# Nanobody design against a Bacillota DUF4065 domain-containing protein

Target sequence: MGNEYNVLDIAKYVIYYCTKKGYLITNLKLQKILYFIQAIFLVNTGSPCFKEEIEAWDFGPVVPEVYHEYKFFGNSNIFLEDEDIPYINKEDKKLMKSMIDECSDYSAAELVSLTHKQAPWKKAYKKYYNNVISKESIREYFED

Starting nanobody, numbered sequentially like the target: EVQLVESGGGLVQAGGSLRLSCVASGIAIYFREFAWYRQPPGNERDWVATIQFKDTDYADSVKGRFTVSRDNAKNTLYLQMNSLEPEDTATYYCWDDRKKIWGQGTLVTVSS

Folding the sequences together gives this model.
């Protein structure tokens, strides 16, 4: 079943997995991957992967705490090779890996475009506001 | 390795229904764009329908009769075909637009 994780730990895991797989990842792409990880958890496990809110920004969904943690990198790729890898149970890790692998076929810009076409971001987004994209909105859009 | 495997084709009378399946392996299907195409005997492949998440689109010739859907838990895409006509006779293919990969196809024959 789904555990609820700290989003900074999940971000760290995503970066680690991308580094190990040779997937390039920027702060912008990290935000989109976290959004899709939250979506897959809400649908497949019935519980959020992390409690932290996702907001509708100009360039798509963003988890502000993670955005600010990695802001130093600007638009550069982020790597994590040596690390305290946070604990994530085996089934949750499998689910995260599948989503990270799928996202790695897309550029950050392509993922931004994808989120711009989808109801959760569209319904929450308002220029100059950082409205929350609710977990329910995400669940409703991605569930079968 | 990414694979798409179609099934559910067969012989059906005009006015009948069939449901085609496309099972994806080696990829998750959550937000990836997939399409159904069909190739009538002796013709080129024609676009039938597209799905990305809940966003769907259809060729005019099939609107109202065909419905594309997905089951993320089974990693499977569906094409529900109702009110079939002889003109719907074709080999139906599943297409992963990102990977540019076709399935093997499944033959649908609609008899008058």
């Amino acid at each position: 079943m789904g555990n609820e994780y700290n989003v900074l730990d999940i971000a760290k895991y995503v970066i680690y997995y991308c580094t190990k797989k040779g997937y390039l990842i920027t702060n912008l792409k990290l935000q989109k991957i976290l959004y899709f990880i939250q979506a897959i958890f809400l649908v497949n496990t019935g519980s959020p992967c992390f409690k932290e809110e996702i907001e509708a920004w100009d360039f798509g969904p963003v988890v502000p705490e993670v955005y600010h943690e990695y802001k130093f990198f600007g638009n550069s790729n982020i790597f994590l090779e040596d690390e305290d890898i946070p604990y994530i149970n085996k089934e949750d890790k499998k689910l995260m890996k599948s989503m990270i692998d799928e996202c790695s076929d897309y550029s950050a810009a392509e993922l931004v475009s994808l989120t711009h076409k989808q109801a959760p971001w569209k319904k929450a987004y308002k220029k100059y506001y950082n409205n929350v994209i609710s977990k329910e909105s995400i669940r409703e859009y991605f569930e079968d | 390795e990414v694979q798409l495997v179609e099934s559910g084709g067969g012989l059906v009378q005009a006015g009948g229904s069939l449901r085609l399946s496309c099972v994806a392996s080696g990829i998750a299907i959550y937000f990836r764009e997939f399409a159904w195409y069909r190739q009538p005997p002796g013709n080129e492949r024609d676009w039938v329908a597209t799905i990305q998440f809940k966003d769907t689109d259809y060729a005019d010739s099939v609107k109202g009769r065909f419905t594309v859907s997905r089951d993320n838990a089974k990693n499977t895409l569906y094409l529900q075909m109702n009110s079939l006509e002889p003109e719907d006779t074709a080999t139906y293919y599943c297409w992963d637009d990102r990977k540019k990969i076709w399935g093997q196809g499944t033959l649908v024959t609609v008899s008058s």

Nothing here was tested at the bench: all structures and effects on binding are a model's predictions.

## The CDR1 and CDR2 loops

What does D55→M, in the nanobody's CDR2, do to the starting design? Computed binding goes down. The aspartate only grazes the target's Y141, and with methionine the model cannot place the nanobody reliably. So faint a contact does not explain the loss.

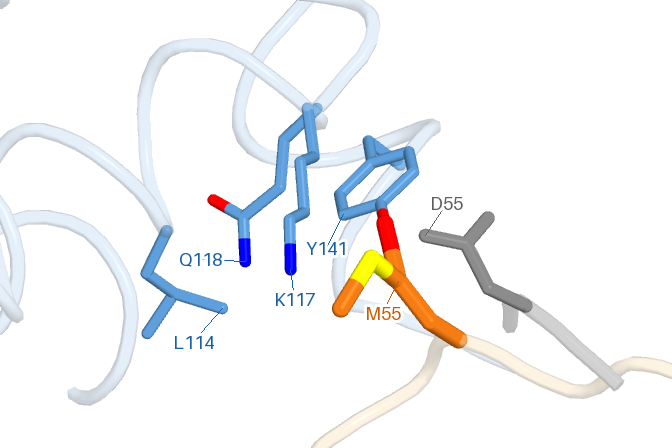
D55→M near target L114, K117, Q118 and Y141, with the old side chain gray, the new one orange and target residues blue. The close-ups each come from a single predicted structure, whose polar contacts are dashed; the description keeps to bonds found in a majority of the models.

How does the starting design fare with Y30→N/K54→A, in CDR1 and CDR2? It underperforms in silico, again without a dependable binding mode. Y30 lies against the target's I40 and M99 and hydrogen-bonds to its N44, while K54 rests on target Y141 and hydrogen-bonds to the backbone of E140 and E143. Shorter side chains probably cannot reach these partners, but either substitution could be responsible.

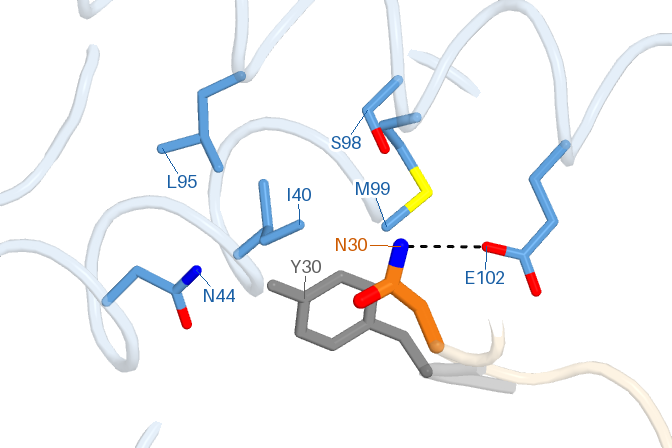
Y30→N near target I40, N44, M99 and E102.

What happens with A28→I/F31→M, both in CDR1? Computed binding goes up, making this the best design so far. Alanine meets only the target's E102, whereas isoleucine also covers S98 and M99 on the same helix. Methionine keeps the phenylalanine's contacts with target F36, E102, C103 and Y106 but gives up M99, L111 and L114, and the binder's Y30 now reaches target V43. The loop may settle more snugly, though this design cannot divide the credit between its substitutions.

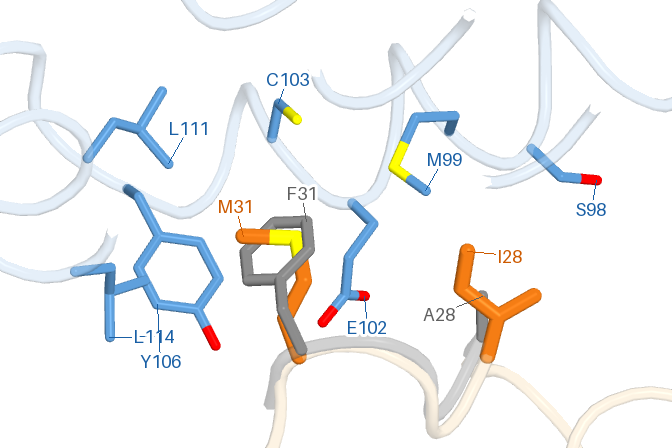
A28→I/F31→M near target S98, M99, E102, C103 and Y106.

## Around the target's D105 and Y141

With that pair carried forward, does R32→K in CDR1 matter? It does: the design underperforms in silico. Arginine forms salt bridges with the target's E102 and D105. Lysine keeps the bridge to D105 but merely touches E102, and the binder's R98 loses its own bridge to D105. A new contact between binder K54 and target D144 does not compensate. Arginine's broad charged tip probably spans neighboring acids better than lysine's compact one.

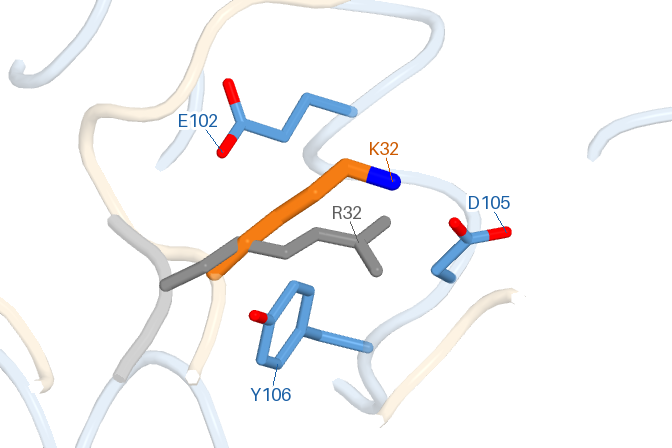
R32→K near target E102, D105 and Y106.

Where does I28→P/Y30→K take CDR1? Computed binding falls below that of the best design so far. Proline retains target E102 but lets go of S98 and M99. Lysine stays against target I40 and M99 and hydrogen-bonds to E102 through its backbone, but loses V43 and N44. The binder's R32 also parts from target E102. Despite some new contacts elsewhere, a rigid proline, a charge on a greasy surface, or both may unsettle the loop.

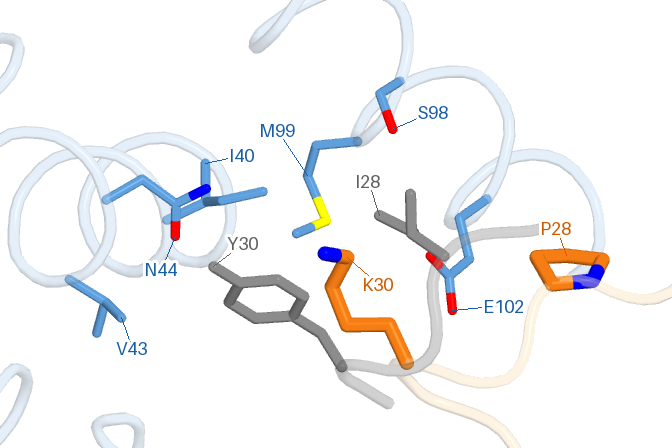
I28→P/Y30→K near target I40, V43, N44, S98, M99 and E102.

What comes of R32→Q/R98→H, in CDR1 and CDR3? This design underperforms in silico. Glutamine hydrogen-bonds to the target's E102, and histidine keeps the hydrogen bond to the backbone of target D105 and the contact with Y106. However, the arginines' salt bridges to E102, D105 and E110 vanish, even as binder K54 gains one to target D144. The acidic patch seems to prefer positive charge, though neither position is tested alone here.

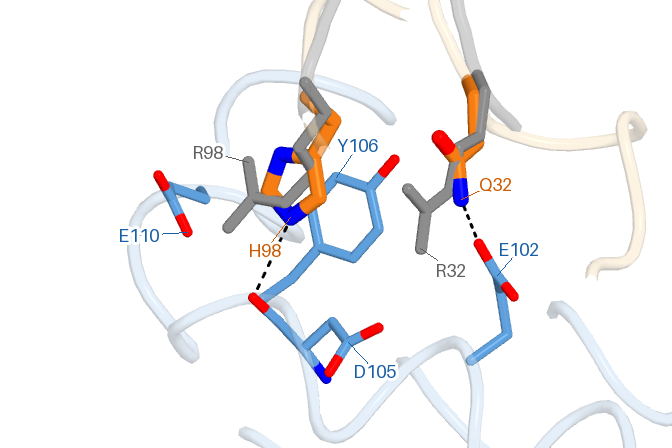
R32→Q/R98→H near target E102, D105, Y106 and E110.

And F53→S/R98→N, in CDR2 and CDR3? Computed binding drops sharply. Serine trades the ring's contacts with target Q118, Y141 and F142 for a hydrogen bond to Y141. Asparagine hydrogen-bonds to target Y106 but abandons D105 and E110. The new bonds are apparently poor replacements for nonpolar contact and charge pairing together.

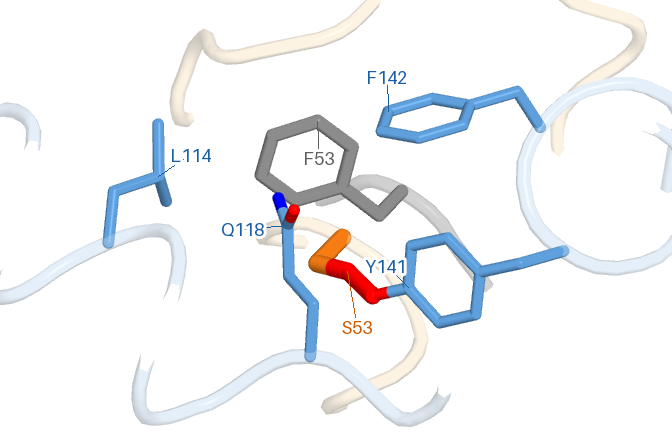
F53→S near target L114, Q118, Y141 and F142.

Does K99→R in CDR3 make a difference? Computed binding holds about level, so lysine stays. Either side chain forms a salt bridge with the target's D105, suggesting that the shape of the charged group matters little here.

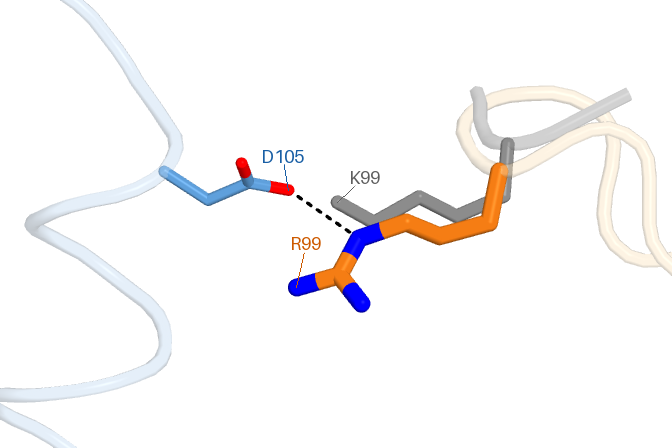
K99→R beside target D105.

How does F53→L/R98→F compare? It underperforms in silico by a wide margin, and the model finds no trustworthy arrangement of the complex. Leucine preserves the nonpolar character that faces target Y141 and F142, but phenylalanine cannot reproduce arginine's salt bridges to target D105 and E110. Every design replacing R98 has lost ground, which casts suspicion on that change, but each also carries another substitution.

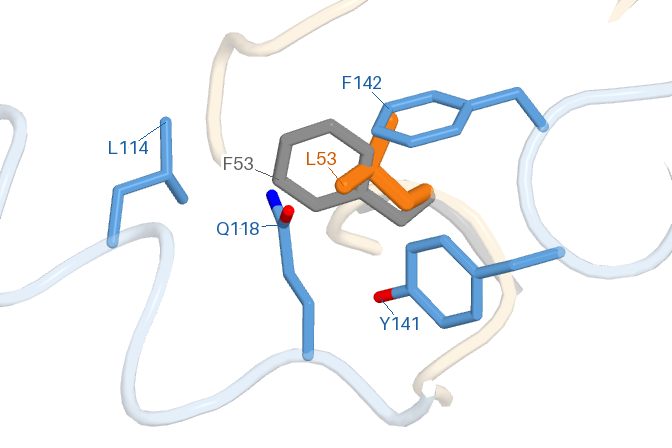
F53→L near target L114, Q118, Y141 and F142.

## CDR1 and the target's helices

What does Y30→W bring? Computed binding is essentially unchanged, and the substitution is not kept. Tryptophan gives up the hydrogen bond to target N44, retains I40, V43 and M99, and adds A39 and F142. The binder's K54 also gains a hydrogen bond to the backbone of target Y141. Gains and losses may roughly cancel.

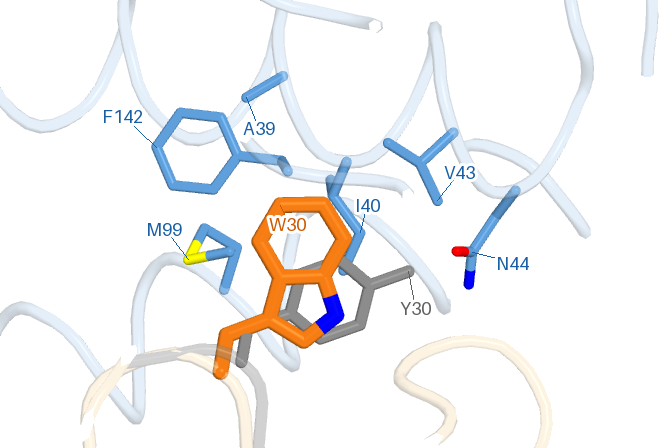
Y30→W near target A39, I40, V43, N44, M99 and F142.

What about M31→K, next door? Computed binding goes down steeply, with no reliable placement of the nanobody. Methionine nestles among the target's F36, E102, C103 and Y106. Lysine is similarly long and flexible, but burying its charge in this largely nonpolar pocket is probably costly, even with a glutamate nearby.

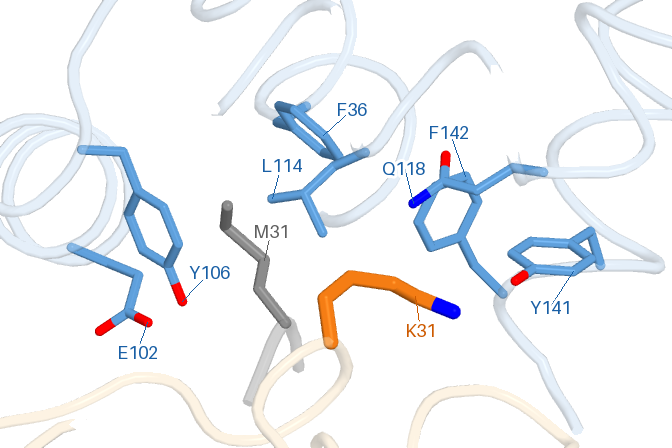
M31→K near target F36, E102, Y106 and L114.

Does I27→L, early in CDR1, shift anything? The design performs about the same in silico, so isoleucine remains. Both side chains only brush the target's E102, which likely leaves little to gain or lose.

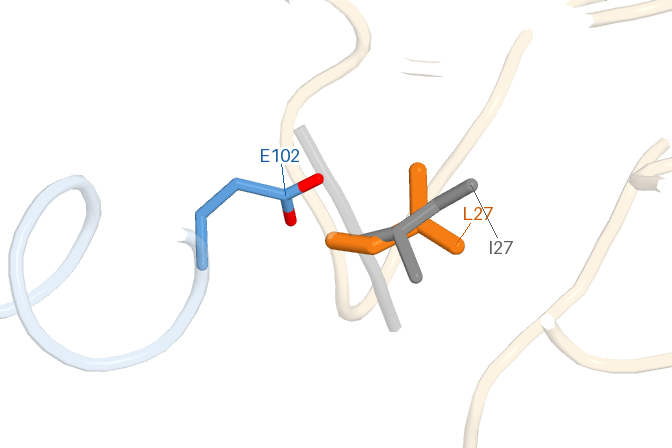
I27→L beside target E102.

How does the loop respond to Y30→P? Computed binding goes down. Tyrosine's contacts with target I40, V43, N44 and M99 give way to a faint touch on F142. The binder's I28 also comes off target S98, M99 and E102, while its I29 meets E102 instead. Proline appears both to remove a useful ring and to reshape the loop.

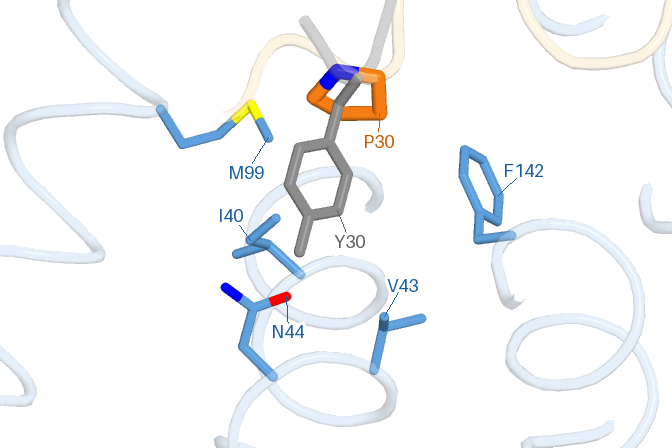
Y30→P near target I40, V43, N44, M99 and F142.

What follows from Y30→F? It outperforms the tyrosine version in silico and becomes the best design so far. Without the hydroxyl, the hydrogen bond to target N44 goes, but the ring keeps I40, V43 and M99 and adds A39 and F142. A purely nonpolar ring seems to suit this surface. Tryptophan reaches the same residues without a gain, so the contacts alone do not explain the difference; its extra bulk may fit less comfortably.

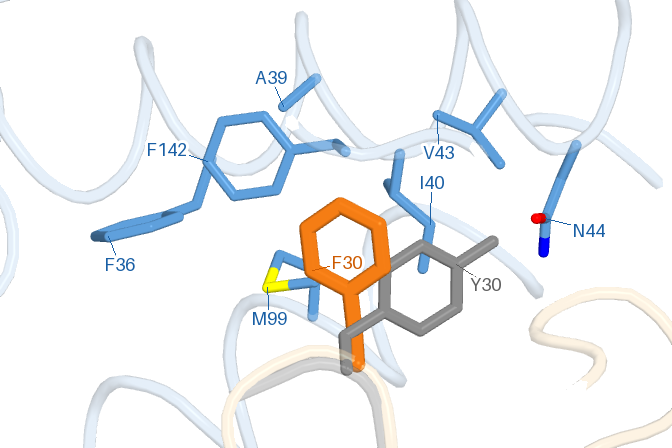
Y30→F near target A39, I40, V43, N44, M99 and F142.

## The target's C-terminal end and the helix around M99

With F30 now in place, what does F53→V in CDR2 do? Computed binding goes up substantially, giving a new best design so far. Valine keeps target Y141 and F142 and releases Q118. The binder's framework R70 now hydrogen-bonds to the backbone of target F142 and forms a salt bridge with D144. This comes despite binder R98 losing its bridge to target D105, and R32 some contact with E102. A compact nonpolar side chain may let the framework approach the target's tail. Serine and leucine were tried only alongside the loss of R98, so those designs do not show that position 53 needs a ring.

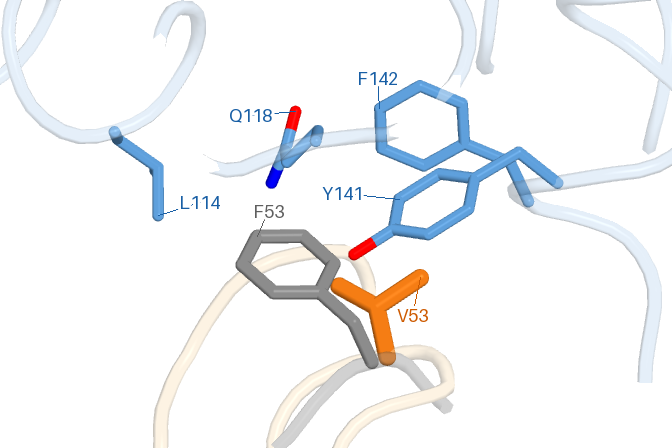
F53→V near target L114, Q118, Y141 and F142.

What happens when I28→A restores the original CDR1 residue? The design underperforms in silico, so isoleucine stays. Alanine loses the target's S98 and M99 and hardly reaches E102. The binder's M31 also loses target M99, and its N72 loses a hydrogen bond to the backbone of target F142. This isolates a predicted benefit of isoleucine, probably from covering the helix and steadying its neighbors.

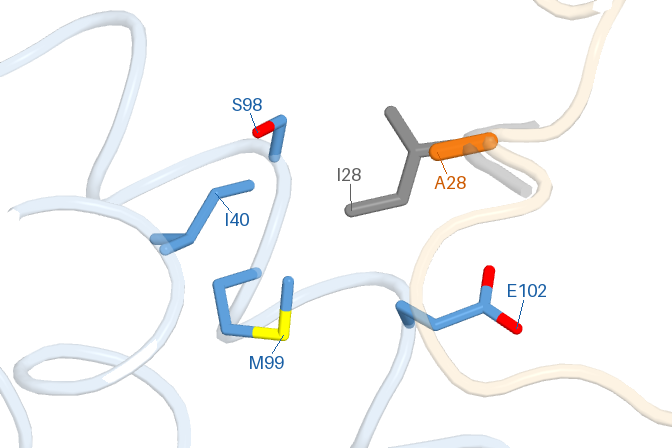
I28→A near target I40, S98, M99 and E102.

## The whole interface

The best design overall carries A28→I/Y30→F/F31→M/F53→V. It far outperforms the starting nanobody in silico, and its interface is predicted with confidence.

Its sequence: EVQLVESGGGLVQAGGSLRLSCVASGIIIFMREFAWYRQPPGNERDWVATIQVKDTDYADSVKGRFTVSRDNAKNTLYLQMNSLEPEDTATYYCWDDRKKIWGQGTLVTVSS

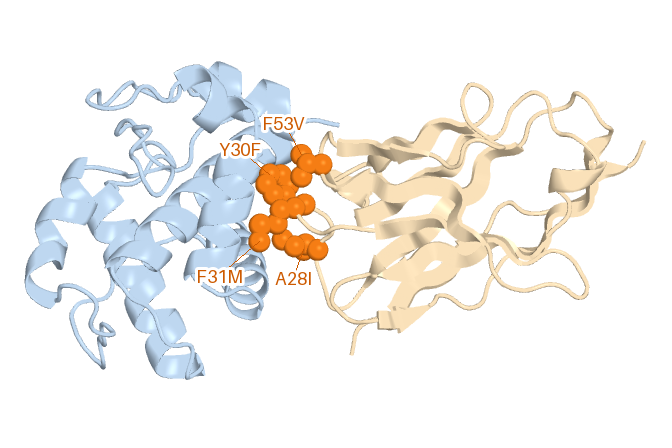
The final complex, with the target pale blue, the binder pale orange and the side chains that differ from the start as orange spheres.

The predictions favor a nonpolar CDR1 against the target's helices: isoleucine at binder position 28 over target S98, M99 and E102, and phenylalanine at 30 against A39, I40, V43 and F142. Methionine at 31 suits the pocket lined by target F36, C103 and Y106, though it was never compared alone with phenylalanine. At binder position 53 they favor a compact valine beside target Y141 and F142, with the binder's K54, R70 and N72 gripping the target's tail.

Along the target's acidic E102, D105 and E110, the predictions favor positive charge: arginine at binder position 32, probably arginine at 98, and lysine or arginine at 99. They disfavor charge in the pocket at 31, proline at 30, shrinking 28 to alanine, methionine at 55, and trading the arginines' salt bridges for neutral hydrogen bonds.